Client: The target is the MCM domain of human minichromosome maintenance domain-containing protein 2: RQFTTEDFEKLLAFAKNLNVEFSLEAERMTHGYYLASRRIRTGSVCGSKLSASALKYLVFLSEAHARLNLRNKVLKEDVLIAALLFETS

The starting antibody Fv, numbered sequentially along each chain, is: VH: QVQLQESGPGLVKPSQTLSLTCSFSGFSLSASYMGVGWIRQPSGKGLEWLAHIYGNGDKHYNPSLKSRLTISKDTSKNQVSLKITSVTAADTAVYFCAHIEKFSLESTYWGQGTLVTVSS VL: DIQMTQSTSSLSASVGDRVTITCRASQSVDIVLNWYQQKPGKAVKLLIYYADDLASGVPSRFSGSGSGTDYTLTISSLQQEDFATYFCQQLWIRARTFGQGTKLEIK

Predicted starting complex, target first:
Amino acid sequence: RQFTTEDFEKLLAFAKNLNVEFSLEAERMTHGYYLASRRIRTGSVCGSKLSASALKYLVFLSEAHARLNLRNKVLKEDVLIAALLFETS
Amino acid sequence: QVQLQESGPGLVKPSQTLSLTCSFSGFSLSASYMGVGWIRQPSGKGLEWLAHIYGNGDKHYNPSLKSRLTISKDTSKNQVSLKITSVTAADTAVYFCAHIEKFSLESTYWGQGTLVTVSS
Amino acid sequence: DIQMTQSTSSLSASVGDRVTITCRASQSVDIVLNWYQQKPGKAVKLLIYYADDLASGVPSRFSGSGSGTDYTLTISSLQQEDFATYFCQQLWIRARTFGQGTKLEIK
Repeated sequence: RQFTTEDFEKLLAFAKNLNVEFSLEAERMTHGYYLASRRIRTGSVCGSKLSASALKYLVFLSEAHARLNLRNKVLKEDVLIAALLFETS
Repeated sequence: QVQLQESGPGLVKPSQTLSLTCSFSGFSLSASYMGVGWIRQPSGKGLEWLAHIYGNGDKHYNPSLKSRLTISKDTSKNQVSLKITSVTAADTAVYFCAHIEKFSLESTYWGQGTLVTVSS
Repeated sequence: DIQMTQSTSSLSASVGDRVTITCRASQSVDIVLNWYQQKPGKAVKLLIYYADDLASGVPSRFSGSGSGTDYTLTISSLQQEDFATYFCQQLWIRARTFGQGTKLEIK
């Protein structure tokens, strides 16, 4: 049986409607990323701490990755992947 | 401009349920990182965190009080409510609501507080 | 739960003094710690977030430092309006506990 366009739309709607929450480990990883970014920025030519907007985009990417894996929980691995995507952009 | 204002009954009899409402403006409680929490301060004592709710409905409670607390939100009205069941004199305090974003901690704003007295 | 301890409950000082207020955590909070100022009849004000970042509109005489379990708030030259109660709060874990507070009084 082939997946139709309607099948994909139903899957995406399901994923979009998942109520996603951060795990404790994911929260700690996000705080750790801010701390590491602050250390790098204060010790480098770039010189500025991670902005509030950057943290919001990191949260958004982490939640999107969890949704694409059809999970209702953000894991620390989702945060790591989101951070890698953010750093390579 | 972010503003929060607490409203409550002022006086509550023991064993009843204390209901508090936080009305806010200057932000919306829709994104998962936007949060509103409740903190209380008994007279002459320190601050005690009670509960916090986020825009996605995620909630966390003070473990020592969890069985008595219910936090809820109404996103369209920009309101967060807290209920405390089976109140005693130990629940007499000034109650604050506060907006603290999950990770962007610089976005932290407190209401003025409202006094609730539990008395027979 | 993480216990937050402000060992000094009250501190007397004069205008112009350098004041240091300490906060100790029962386990590491990895700089996820805020400092607040409370005055009677006024809303609680954020001073410092993430241990050493100055909140918007807060005078530069306020500074924070520390890591792991030990944190300090410093006021480099005390002003009349700085007499208040100061609280630390950890936000590293969800049971977002506060220190007991340090009341700063006029000598």

What does the site look like?

Consultant: It is mostly helical. Heavy-chain Phe103 lies against target Phe22, Glu27, Thr30, His31 and Val59, while the light chain covers target His31, Tyr34 and Leu35. Salt bridges reach target Glu27, Arg38, Lys49 and Lys56. Every structure and binding effect here is computed, not measured.

Client: How do you rate light-chain Asp30Val in the first round?

Consultant: Neutral, the predictions say. Either side chain at this CDR-L1 position only grazes target Leu35, so the charge probably matters little. The start remains the working design.

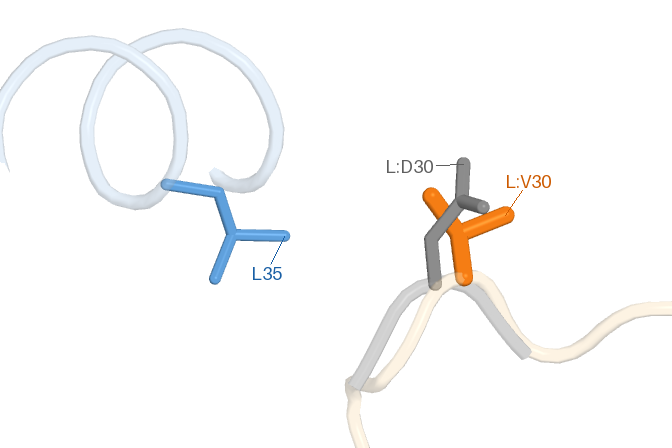
Light-chain Asp30Val beside target Leu35, with the old side chain gray, the new one orange and target residues blue. Throughout, dashed lines are the polar contacts of just the one model drawn; the text counts only contacts that most of the models share.

Client: Would heavy-chain Ser104Gly disrupt binding?

Consultant: Yes, predicted binding weakens, so serine stays. This CDR-H3 serine rests on target Ala52, whereas glycine makes no lasting contact. Heavy-chain Leu105 and Glu106 meet Ala52 instead, and heavy-chain Lys102 loses its salt bridge to target Glu27. Glycine's flexibility may let the loop rearrange.

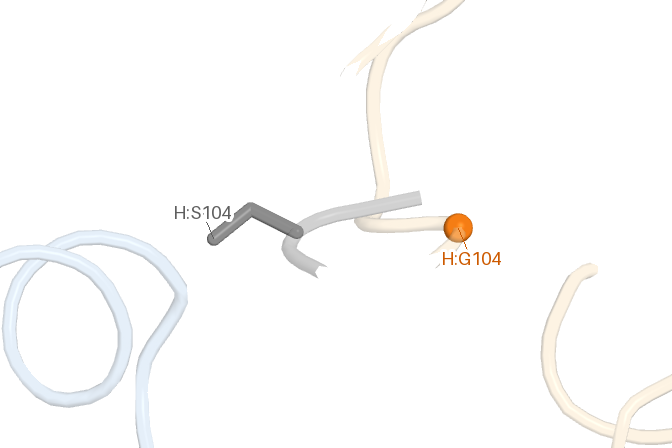
Heavy-chain Ser104Gly, with the old binder overlaid on the new pose and no target residue near enough to draw.

Client: Does light-chain Leu91Thr make it a weaker binder?

Consultant: Yes, it is predicted to be far weaker, and is dropped. This CDR-L3 leucine only brushes target His31, and with threonine the complex cannot be placed reliably, so contacts don't explain the loss. Perhaps leucine's nonpolar bulk supports the surrounding loops.

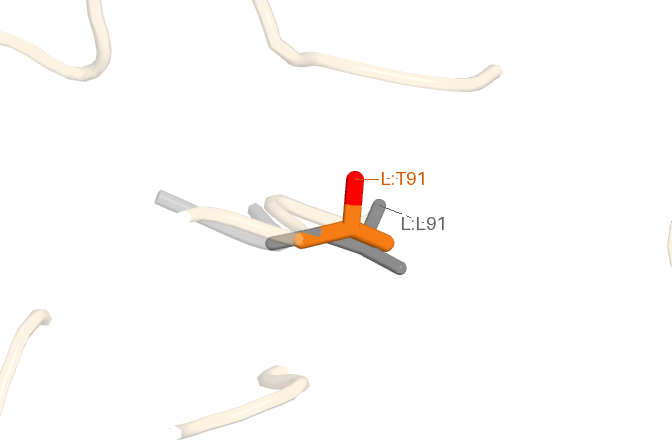
Light-chain Leu91Thr, with the old binder overlaid on the new pose and no target residue within drawing range.

Client: Rate light-chain Val32Leu for me.

Consultant: Harmful, as modelled, so valine stays. Both residues sit against target His31 from CDR-L1. With leucine, new packing appears elsewhere, but target Arg38 loses its hydrogen bond with light-chain Tyr50 and its salt bridge with light-chain Asp52. Heavy-chain Glu101 also loses its bridge to target Lys56. The larger side chain may shift the fit.

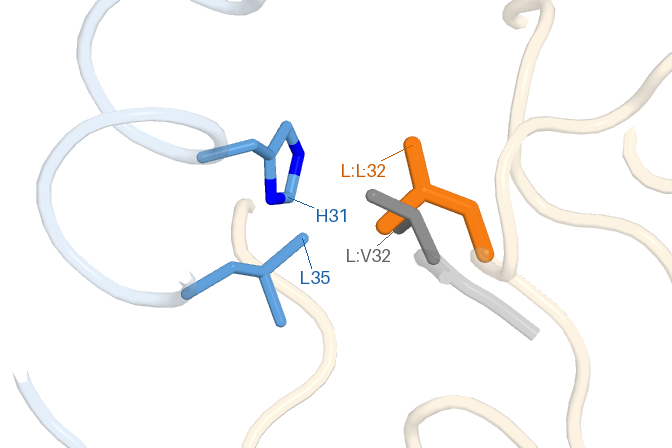
Light-chain Val32Leu with target His31 and Leu35.

Client: Would light-chain Asp53Glu disrupt binding?

Consultant: No, predicted binding looks undisturbed. This CDR-L2 aspartate hydrogen-bonds to target Tyr34 and pairs with target Arg38 and Lys49. The longer glutamate gives up the hydrogen bond but keeps both salt bridges. The working design is unchanged.

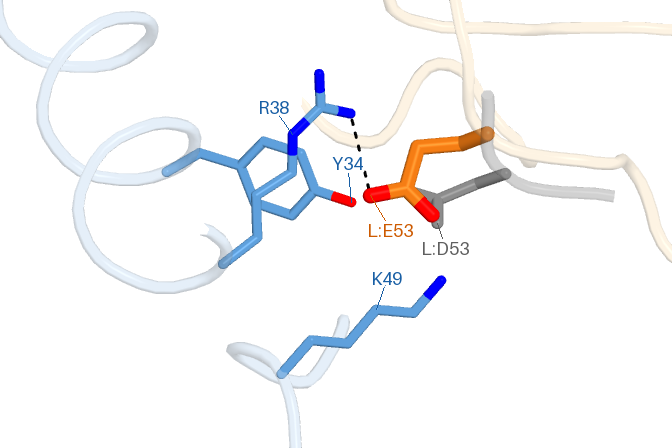
Light-chain Asp53Glu with target Tyr34, Arg38 and Lys49.

Client: I wonder whether light-chain Asp53Gln weakens it.

Consultant: Not weaker, just about equivalent in the predictions, and not adopted. Glutamine replaces the salt bridges to target Arg38 and Lys49 with hydrogen bonds, while light-chain Asp52 switches from target Arg38 to Arg39. A neutral polar group apparently suffices here.

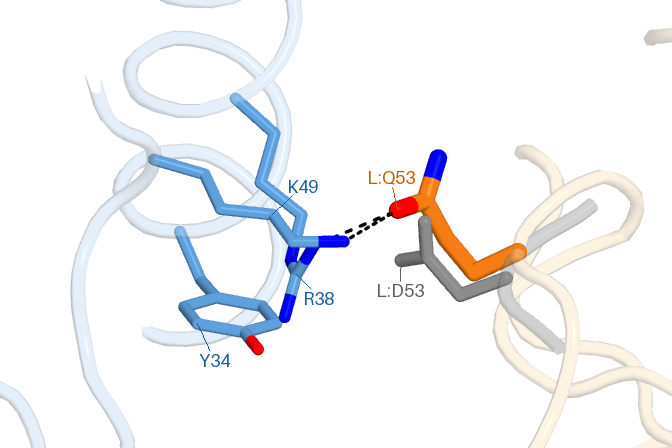
Light-chain Asp53Gln with target Tyr34, Arg38 and Lys49.

Client: How does heavy-chain Asp58Arg rate?

Consultant: It is expected to be neutral, so it isn't carried forward. This CDR-H2 aspartate sits near target Glu21, a like charge. Arginine pairs with target Glu21 and Glu27 and hydrogen-bonds to the target Phe22 backbone. However, light-chain Arg94 loses its bridge to Glu27, and light-chain Asp53 its bridge to target Lys49. Gains and losses may cancel.

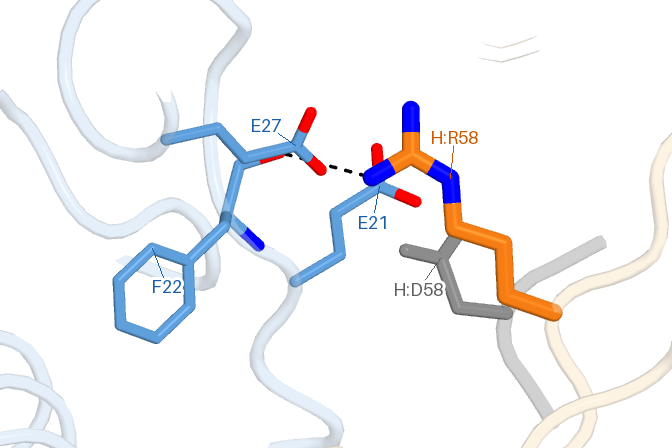
Heavy-chain Asp58Arg with target Glu21, Phe22 and Glu27.

Client: Would light-chain Ile93Ser disrupt binding?

Consultant: No, it enhances predicted binding and joins the working design. This CDR-L3 isoleucine hardly reaches target Arg28, serine holds no consistent contact, and light-chain Asp53 loses its bridge to target Lys49. The contacts don't explain the gain, though a small polar residue might suit the loop better.

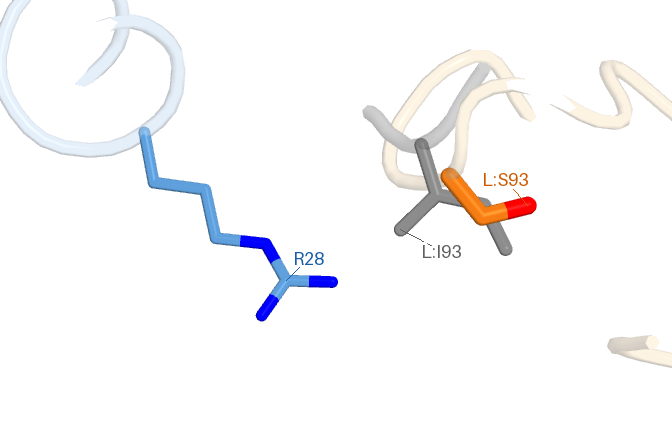
Light-chain Ile93Ser with target Arg28.

Client: With that serine in place, does light-chain Asp53Glu weaken binding?

Consultant: No, computed binding is about the same, so aspartate stays. Both acids pair with target Arg38. Glutamate adds a hydrogen bond to target Tyr34 and a salt bridge to target Arg41, without evident benefit.

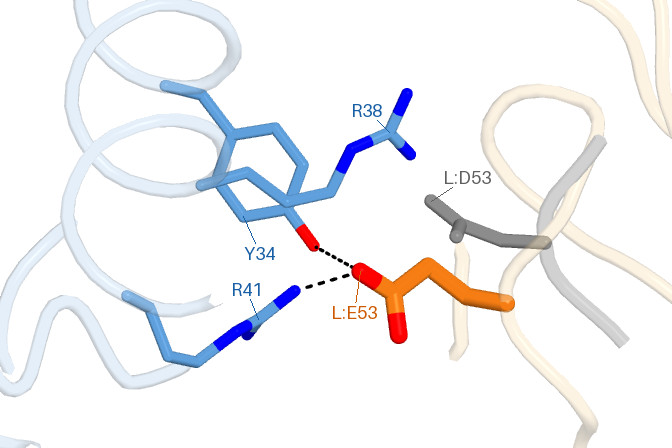
Light-chain Asp53Glu with target Tyr34, Arg38 and Arg41.

Client: What is your rating of heavy-chain Asn56Leu?

Consultant: Neutral by prediction, and not kept. This CDR-H2 asparagine makes backbone-mediated hydrogen bonds with target Asn19 and Val20. Leucine leans on Val20 instead, and light-chain Asp53 regains its bridge to target Lys49. That looks like an even trade.

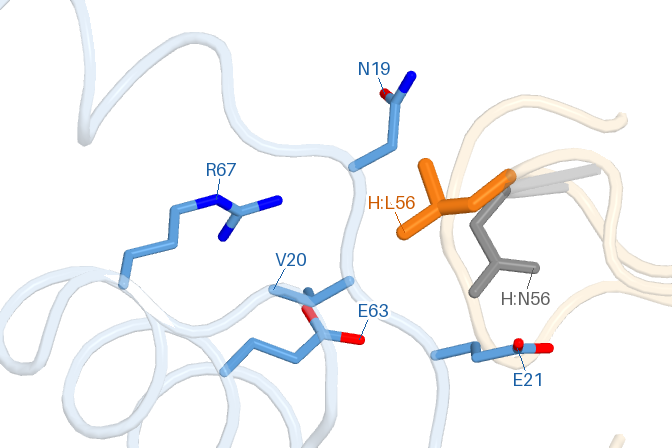
Heavy-chain Asn56Leu with target Asn19, Val20, Glu21, Glu63 and Arg67.

Client: Would light-chain Val32Leu disrupt the current working design?

Consultant: Yes, modelled binding suffers again, so valine remains. Leucine still meets target His31, and contacts form elsewhere, but light-chain Arg94 comes away from target Leu24. The losses differ between the two rounds, so a tight fit around valine is only a plausible explanation.

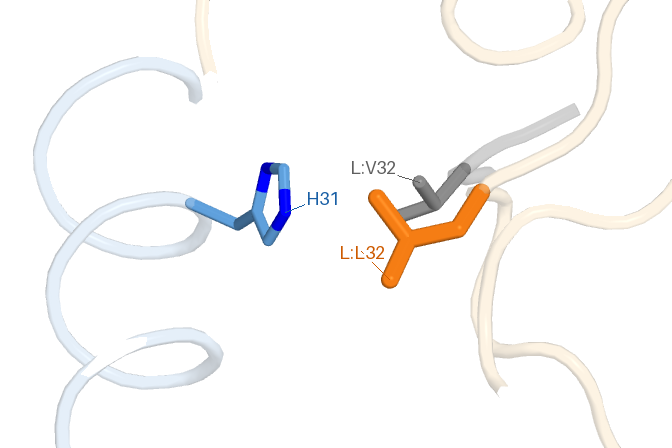
Light-chain Val32Leu with target His31.

Client: Might heavy-chain Asp58Gln make it a weaker binder?

Consultant: Stronger, in fact, according to the predictions, and the mutation is kept. Glutamine removes the negative charge beside target Glu21, rests against that residue and hydrogen-bonds to the target Phe22 backbone. Arginine makes that bond too, but glutamine costs no salt bridges elsewhere, which may be the difference.

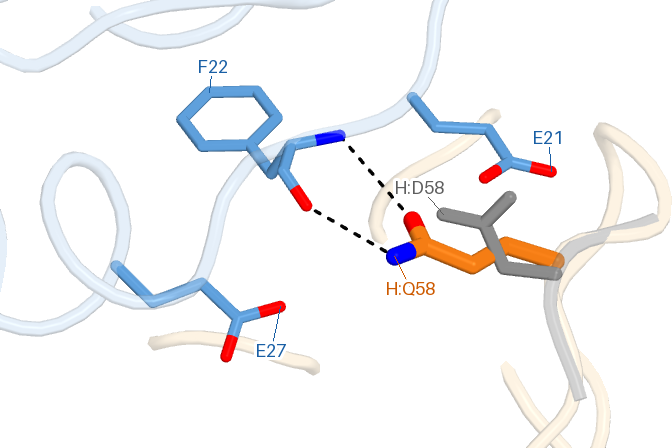
Heavy-chain Asp58Gln with target Glu21, Phe22 and Glu27.

Client: Rate light-chain Asp53Glu on this new background.

Consultant: Predicted neutral once more, so aspartate stays. Glutamate preserves the bonds to target Tyr34 and Arg38, and forms a salt bridge with target Lys49 where aspartate simply touches it. This basic patch seems to accept either length.

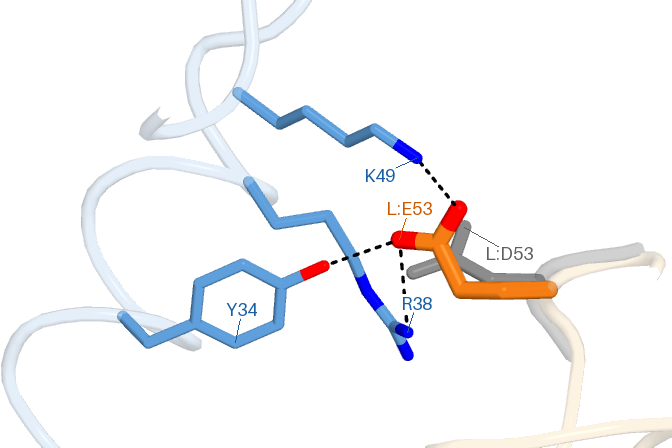
Light-chain Asp53Glu with target Tyr34, Arg38 and Lys49.

Client: Would light-chain Ile31Leu disrupt binding?

Consultant: No, it is expected to enhance binding, and it enters the working design. Both CDR-L1 side chains nestle against target Leu35, so no new contact accounts for this. Leucine branches farther from the backbone and may fit that nonpolar surface better.

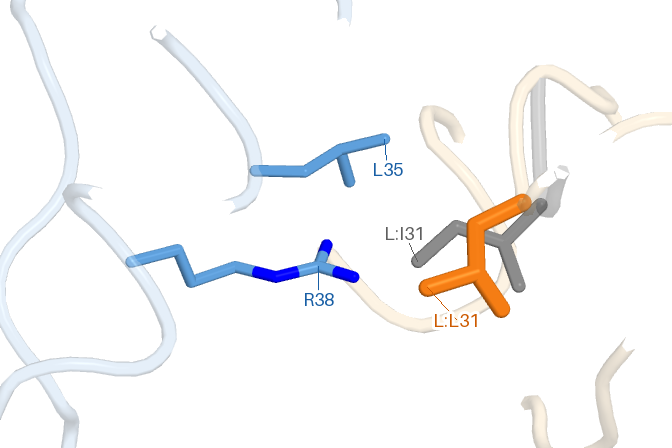
Light-chain Ile31Leu with target Leu35 and Arg38.

Client: Which design comes out best overall?

Consultant: The one combining light-chain Ile31Leu and Ile93Ser with heavy-chain Asp58Gln. Its interface is confidently modelled, and its predicted binding ranks far above the start: VH: QVQLQESGPGLVKPSQTLSLTCSFSGFSLSASYMGVGWIRQPSGKGLEWLAHIYGNGQKHYNPSLKSRLTISKDTSKNQVSLKITSVTAADTAVYFCAHIEKFSLESTYWGQGTLVTVSS VL: DIQMTQSTSSLSASVGDRVTITCRASQSVDLVLNWYQQKPGKAVKLLIYYADDLASGVPSRFSGSGSGTDYTLTISSLQQEDFATYFCQQLWSRARTFGQGTKLEIK

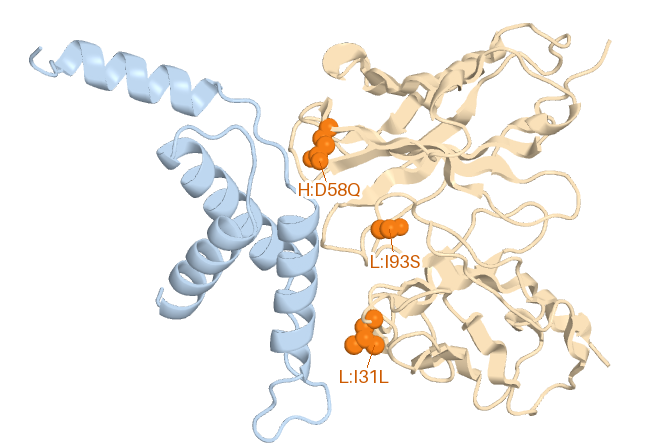
The whole final complex, with the target pale blue, the binder pale orange and side chains that differ from the start as orange spheres.

Client: So what does this target want from a binder?

Consultant: The predictions favor a design with an aromatic center: heavy-chain Phe103 and light-chain Tyr50 around target His31, and light-chain Trp92 on target Arg28. Complementary charges flank it, with heavy-chain Lys102 and light-chain Arg94 at target Glu27, and light-chain Asp52 at target Arg38. None of these is varied, so their importance is inferred from contacts.

Among the varied positions, the predictions favor neutral, hydrogen-bonding glutamine at heavy-chain 58, leucine at light-chain 31 and small, polar serine at light-chain 93. Light-chain 53 accepts either acid or glutamine, while light-chain 30 and heavy-chain 56 tolerate the nonpolar replacements tried. The changes to avoid are glycine at heavy-chain 104, the bulkier leucine at light-chain 32 and, above all, threonine in place of light-chain Leu91.